Substitutions in a nanobody against a response regulatory domain

The target is a response regulatory domain-containing protein from Pseudomonadota.

Target sequence: MPSTTILVEDSSRIREVLVPSMEELGDMRVIAVAESASEAIVTLARHDAVWQVAVVDLFLREGSGLDVLRAVQHRQAWQRVVVLTNYATAEIRQRCLALGADAVFDKSTELDAFFALCQSYGSA

Starting nanobody, numbered sequentially along the chain: EVQLVESGGGLVQPGRSLTLSCAASGFAVENALMGWYRQAPGKQRELVAAIFREKIRYADSVKGRFTISRDNAKNSIYLQMNSLRPEDTALYYCAAAFFSQWKRYWGQGTQVTVSS

Folding the sequences together gives this model.
Amino acid sequence: MPSTTILVEDSSRIREVLVPSMEELGDMRVIAVAESASEAIVTLARHDAVWQVAVVDLFLREGSGLDVLRAVQHRQAWQRVVVLTNYATAEIRQRCLALGADAVFDKSTELDAFFALCQSYGSA
Amino acid sequence: EVQLVESGGGLVQPGRSLTLSCAASGFAVENALMGWYRQAPGKQRELVAAIFREKIRYADSVKGRFTISRDNAKNSIYLQMNSLRPEDTALYYCAAAFFSQWKRYWGQGTQVTVSS
């Protein structure tokens, strides 16, 4: 079964390619999109009984994806938080993992690994 | 200029086979997420099969009957459709998605009609 997914990504150009690709390659079903940290926090709370994967960009027009990670640090055991962002330096990866992210991927170099991990969530 | 040209559609009897082709120009097929989609009248466009690097994905409804392949030398992808059923009747589209530019392109579609 595809993993029910919330995507936090403010670029419509990226979403137009990324959402179908997540569904095709990641075995995911995107149920909501948020374009800012504050919108993401509300959306994740609204769907708390249902979302299985949150895909979070750190680089948002308003707010930071780190605030989103902080807000969902305490979550259900079946809920995964995956960071997908540009400029995923070692320091940024360490920070995200310390805030409870399950994985961190760079949009430009690690999309294969991102899709593979997400697909593994659907088949578990 | 990116172009995708589908061919190979037609009218066939149930149980028969067809091969769809998608010839690409303006990019190398090995560098994109390539896929076949279909849209039946009154329904949403749905994934049939996709190929990205070494990974292949099929819709559940076509697994075991359809095979996607990629030929880098001919810069093309194919969809071998075996054991065709009336519910496979649809307009079939080739698509390419590029993560370096975050763009997606569609072909014009080729009609497959499965009817006795």

All structures and binding effects described here are predicted by computer, not measured in a laboratory.

1. What happens when the binder's Gln101, in CDR3, changes to Asp? The substitution is predicted to weaken binding, so the starting design remains the reference, the best so far. The backbone of Gln101 hydrogen-bonds to the target's Arg13, whereas Asp hardly reaches that residue despite its complementary charge.

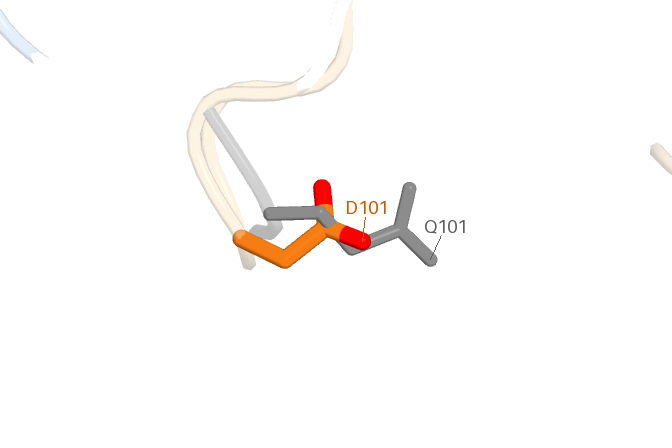
Gln101 to Asp, with the old side chain gray and the new one orange; target residues, blue in other close-ups, are too distant to be drawn. Only one of the repeated predictions is pictured each time, with dashes for its possible hydrogen bonds; the text follows the consensus of the predictions, so the two can differ.

2. How does the binder respond to Trp102 to Leu? It is predicted to bind far more weakly. The broad Trp ring in CDR3 lies against the target's Arg13, Ile14, Val17, Leu18, Lys107 and Leu111. With Leu, no reliable binding arrangement emerges, which suggests that the ring anchors the loop.

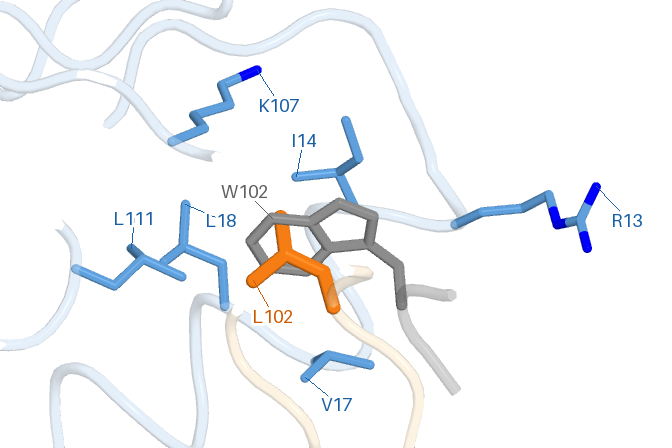
Trp102 to Leu, with target Arg13, Ile14, Val17, Leu18, Lys107 and Leu111.

3. What does Lys103 to Arg do at the next binder position? Affinity is expected to stay about level, and the reference stands. Lys only grazes the target's Val17. Arg brings its positive charge near the target's Arg13, and binder Arg57 stops resting against target Asp27, with no evident net cost.

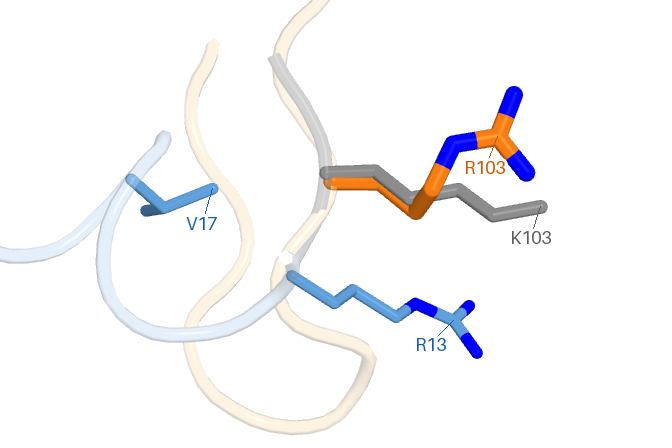
Lys103 to Arg, with target Arg13 and Val17.

4. How does Trp102 to Met fare in the binder? It is expected to reduce affinity sharply. Again the complex cannot be modelled with confidence. Met is hydrophobic, but its thin, flexible chain probably cannot cover the target surface as the flat ring does.

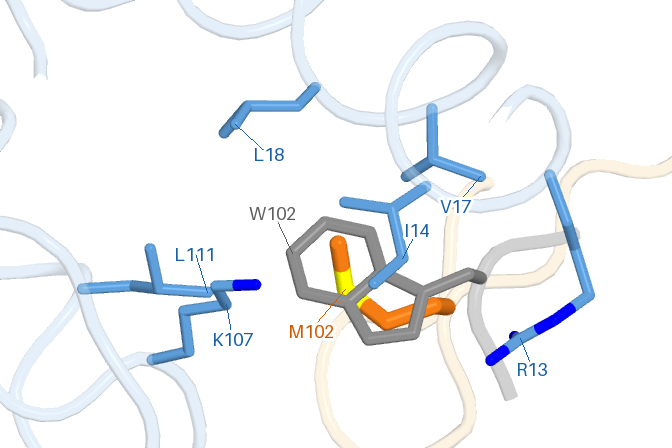
Trp102 to Met, with target residues including Ile14, Val17 and Leu18.

5. What follows from Ala97 to Thr, earlier in the binder's CDR3? This is expected to help, and the variant becomes the reference. Ala lightly brushes the target's Val17, while Thr brushes both Val17 and Ser21. Such faint contacts do not explain the gain.

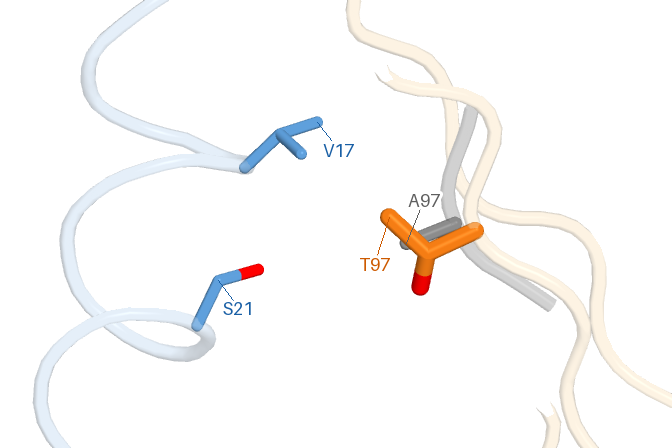
Ala97 to Thr, with target Val17 and Ser21.

6. What is the effect of Arg57 to Thr in the binder's CDR2? It is predicted to strengthen binding and is carried forward. Arg hydrogen-bonds to the backbone of target Glu24 and forms a salt bridge with Asp27, whereas Thr only skims Glu24, Leu25 and Gln119. Meanwhile, binder Lys55 picks up a hydrogen bond to target Gln119, which may offset some of the loss but hardly explains the whole result.

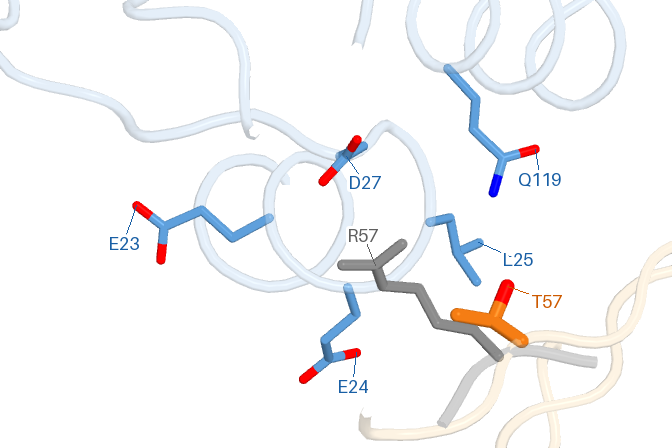
Arg57 to Thr, with target Glu23, Glu24, Leu25, Asp27 and Gln119.

7. What if the binder takes Arg53 to His and Trp102 to Tyr together? The pair is expected to hurt badly. His53 trades a salt bridge with target Asp112 for a hydrogen bond. Tyr102 hydrogen-bonds to the backbone of target Lys107 but loses Arg13 and Leu111, while binder Arg104 gains a hydrogen bond to target Ser21. Earlier rounds cast suspicion on removing Trp, though this one cannot separate the two substitutions.

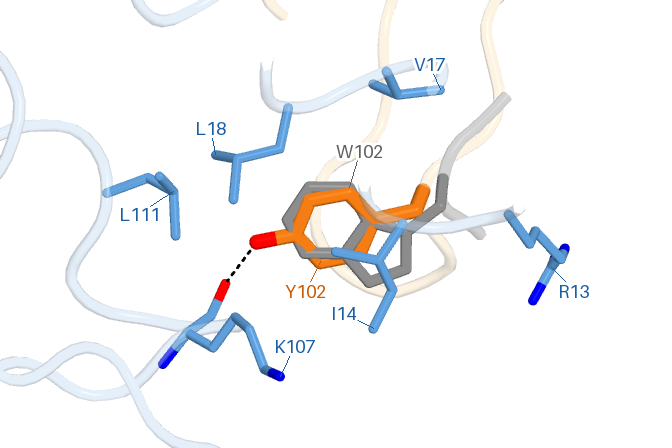
Trp102 to Tyr, with target residues including Arg13, Lys107 and Leu111.

8. Where does Lys55 to Tyr leave the binder? It is predicted to bind more weakly than the reference. Tyr keeps the hydrogen bond to the target's Gln119 and adds packing against Ala116, so the contacts offer no clear reason for the decline.

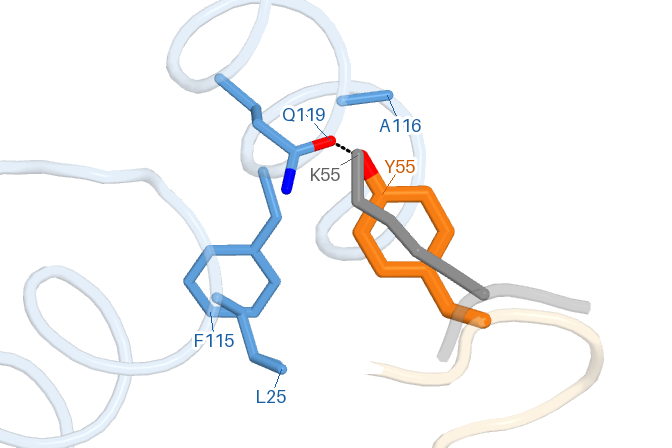
Lys55 to Tyr, with target Leu25, Phe115, Ala116 and Gln119.

9. How do Lys55 to Val and Thr57 to Arg combine in the binder? Together they are expected to enhance affinity, and both enter the reference. Val55 gives up the hydrogen bond to target Gln119 and nestles against Leu25, Asp112 and Ala116. Arg57 hydrogen-bonds to the target backbone at Glu23 and Glu24, leans on Leu25 and forms a salt bridge with Asp27. The backbone of binder Ile56 now bonds to target Gln119, while binder Trp102 loses target Leu111. Only Val55 distinguishes this design from that of round 5, so a compact hydrophobic side chain seems to suit this spot, at least alongside Arg57.

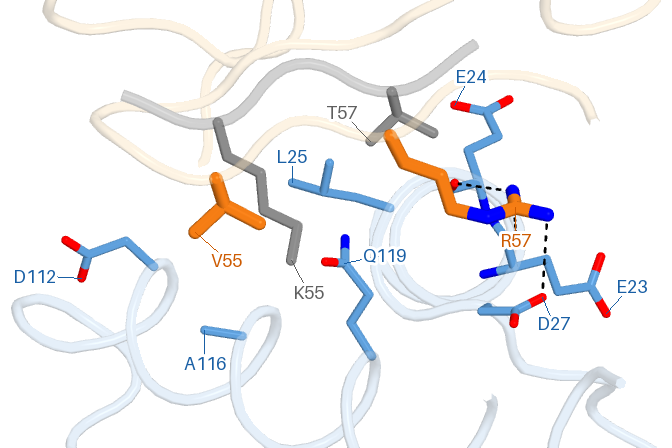
Lys55 to Val and Thr57 to Arg, with target residues including Leu25, Asp27 and Ala116.

10. What comes of shortening the binder's Arg53 to Ser? Predicted binding hardly moves, and the reference keeps Arg. Both side chains rest against the target's Asp112. Ser adds a hydrogen bond to it while binder Val55 loses touch with it, and these changes may cancel.

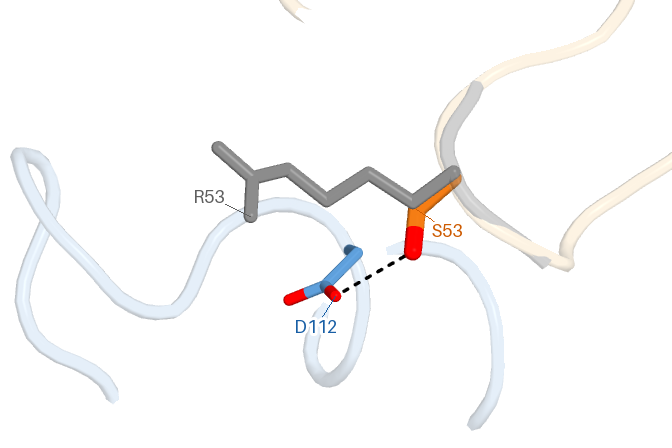
Arg53 to Ser, with target Asp112.

11. What about pairing Phe52 to Leu with Arg104 to Asn in the binder? This is predicted to weaken binding greatly. Like Phe, Leu52 meets the target's Leu25, Leu111, Asp112 and Phe115. Asn104 loses the salt bridge to target Glu24 and merely grazes Val17, and binder Arg57 loses its bond to the backbone of target Glu23. The missing charge pair is a plausible cause, but either substitution could contribute.

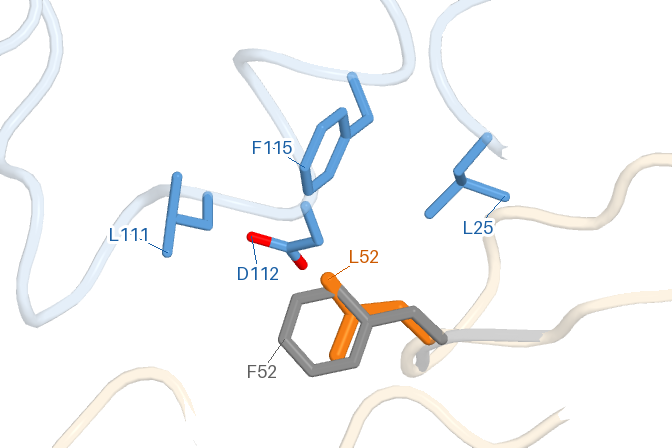
Phe52 to Leu, with target Leu25, Leu111, Asp112 and Phe115.

12. What does trimming the binder's Lys103 to Ala do? It is expected neither to help nor to hurt, so Lys stays. Either residue makes only glancing contact with the target's Val17, suggesting that this side chain contributes little.

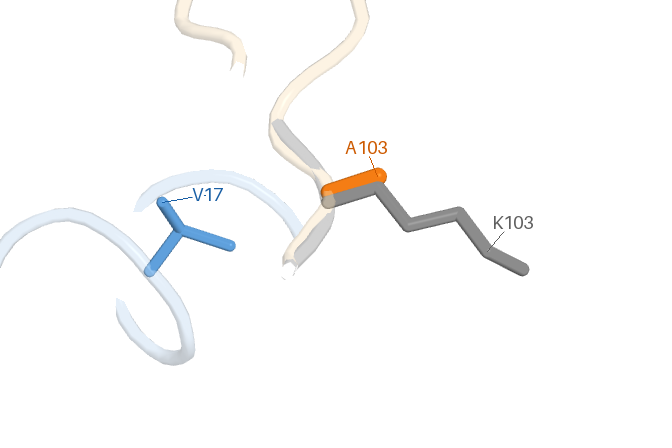
Lys103 to Ala, with target Val17.

13. How does Phe52 to Gln affect the binder? The variant is predicted to bind much more weakly. Gln scarcely reaches the target's Asp112 and abandons Leu25, Leu111 and Phe115. The binder's Arg53 and Val55 also lose packing, although its Trp102 regains target Leu111. A polar amide seems poorly matched to this largely hydrophobic patch.

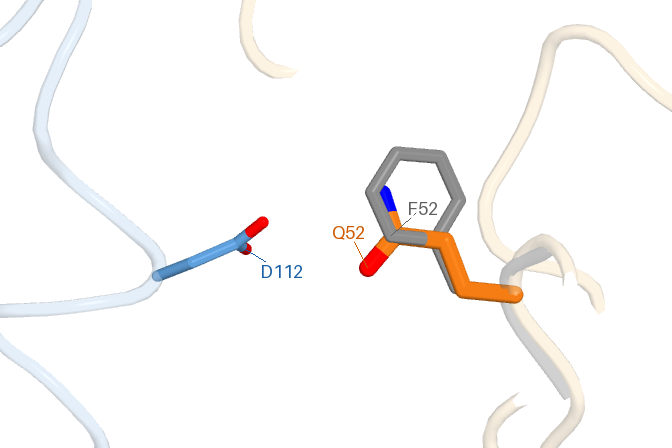
Phe52 to Gln, with target Asp112 and the old binder laid onto the new pose.

14. What happens with Phe99 to Tyr in the binder's CDR3? The added hydroxyl is expected to reduce affinity. Both rings sit against the target's Val17, Ser21, Leu111 and Phe115, and Tyr also hydrogen-bonds to Ser21. That bond may not repay the cost of stripping water from the hydroxyl.

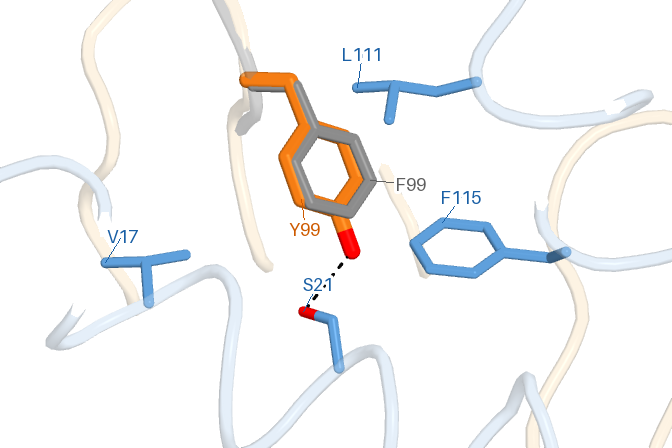
Phe99 to Tyr, with target Val17, Ser21, Leu111 and Phe115.

15. What results from enlarging the binder's Phe52 to Trp? This is expected to hurt. Trp contacts the same target residues as Phe, but binder Val55 loses target Leu25 and Asp112, and binder Ile56 loses its bond to target Gln119. The larger ring may displace its neighbours, outweighing new contacts made by the binder's Arg57 and Trp102.

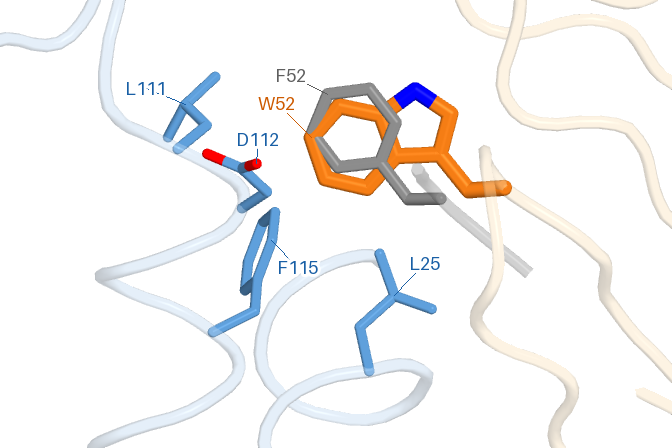
Phe52 to Trp, with target Leu25, Leu111, Asp112 and Phe115.

16. How does the binder fare with Trp102 to Val? The substitution is predicted to weaken binding. Val holds on to the target's Arg13, Ile14 and Val17 but loses Leu18 and Lys107. The penalty is milder than with Leu or Met against an earlier reference, so side-chain size alone does not explain this position.

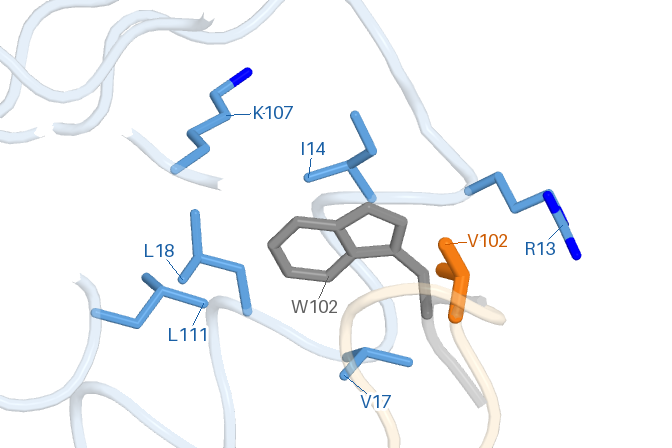
Trp102 to Val, with target residues including Ile14, Leu18 and Lys107.

17. What do Arg53 to Lys and Lys103 to Val do together in the binder? Expected affinity is essentially unchanged, and neither is kept. Lys53 lies against the target's Asp112 as Arg does, and position 103 still only brushes the target's Val17.

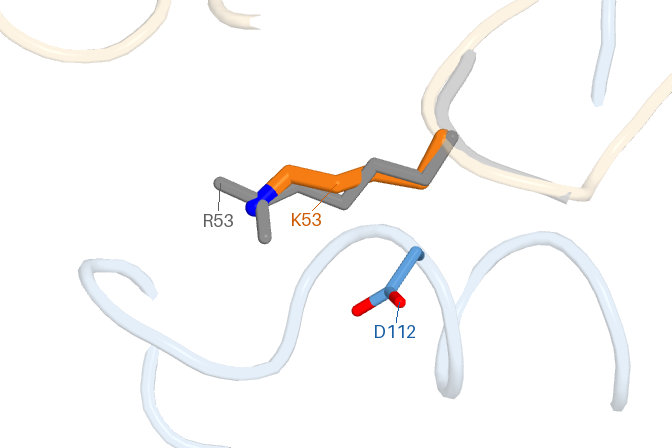
Arg53 to Lys, with target Asp112.

18. What is the effect of the binder's Arg104 to His? It is expected to reduce affinity severely. The salt bridge to target Glu24 disappears and the binder shifts, with His hydrogen-bonding to target Asp48. The binder's Gln101 and Trp102 both lose target Arg13, suggesting that the long, charged Arg helps hold CDR3 in place.

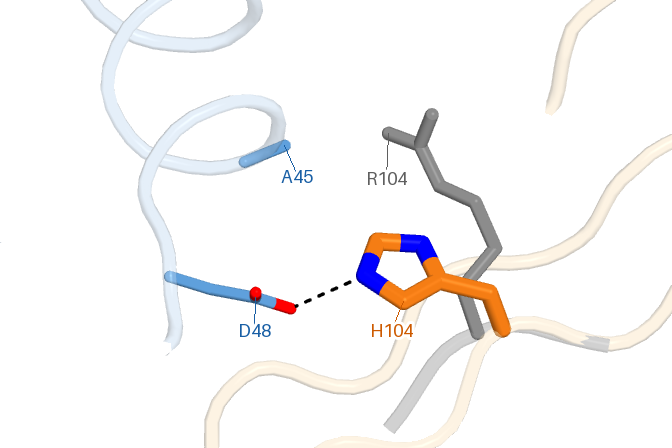
Arg104 to His, with target Ala45 and Asp48 and the old binder laid onto the new pose.

The best design overall comes from round 9. It differs from the start by Lys55 to Val and Ala97 to Thr, and is predicted to bind far more tightly, with a confidently modelled interface.

Final sequence: EVQLVESGGGLVQPGRSLTLSCAASGFAVENALMGWYRQAPGKQRELVAAIFREVIRYADSVKGRFTISRDNAKNSIYLQMNSLRPEDTALYYCAATFFSQWKRYWGQGTQVTVSS

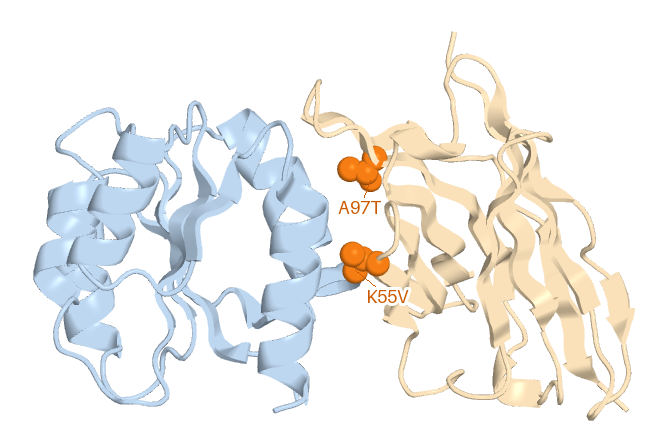
The final complex, with the target pale blue, the binder pale orange and side chains that differ from the start as orange spheres.

The predictions favor a binder that covers the target's hydrophobic helical surface with aromatic rings: Trp102 over target Ile14, Val17 and Leu18, and Phe99 and Phe52 against target Leu111 and Phe115. Around these, they favor binder Arg104 paired with target Glu24, which the framework's Tyr37 and Leu47 also contact, and a compact Val55 alongside an Arg57 that reaches target Asp27. In the binder, Thr is preferred to Ala at 97 and Gln to Asp at 101, while positions 53 and 103 tolerate several side chains. The predictions argue against replacing Trp102 or Arg104, making position 52 polar or bulkier, and placing Tyr at 55 or 99, even when the substitution adds a contact.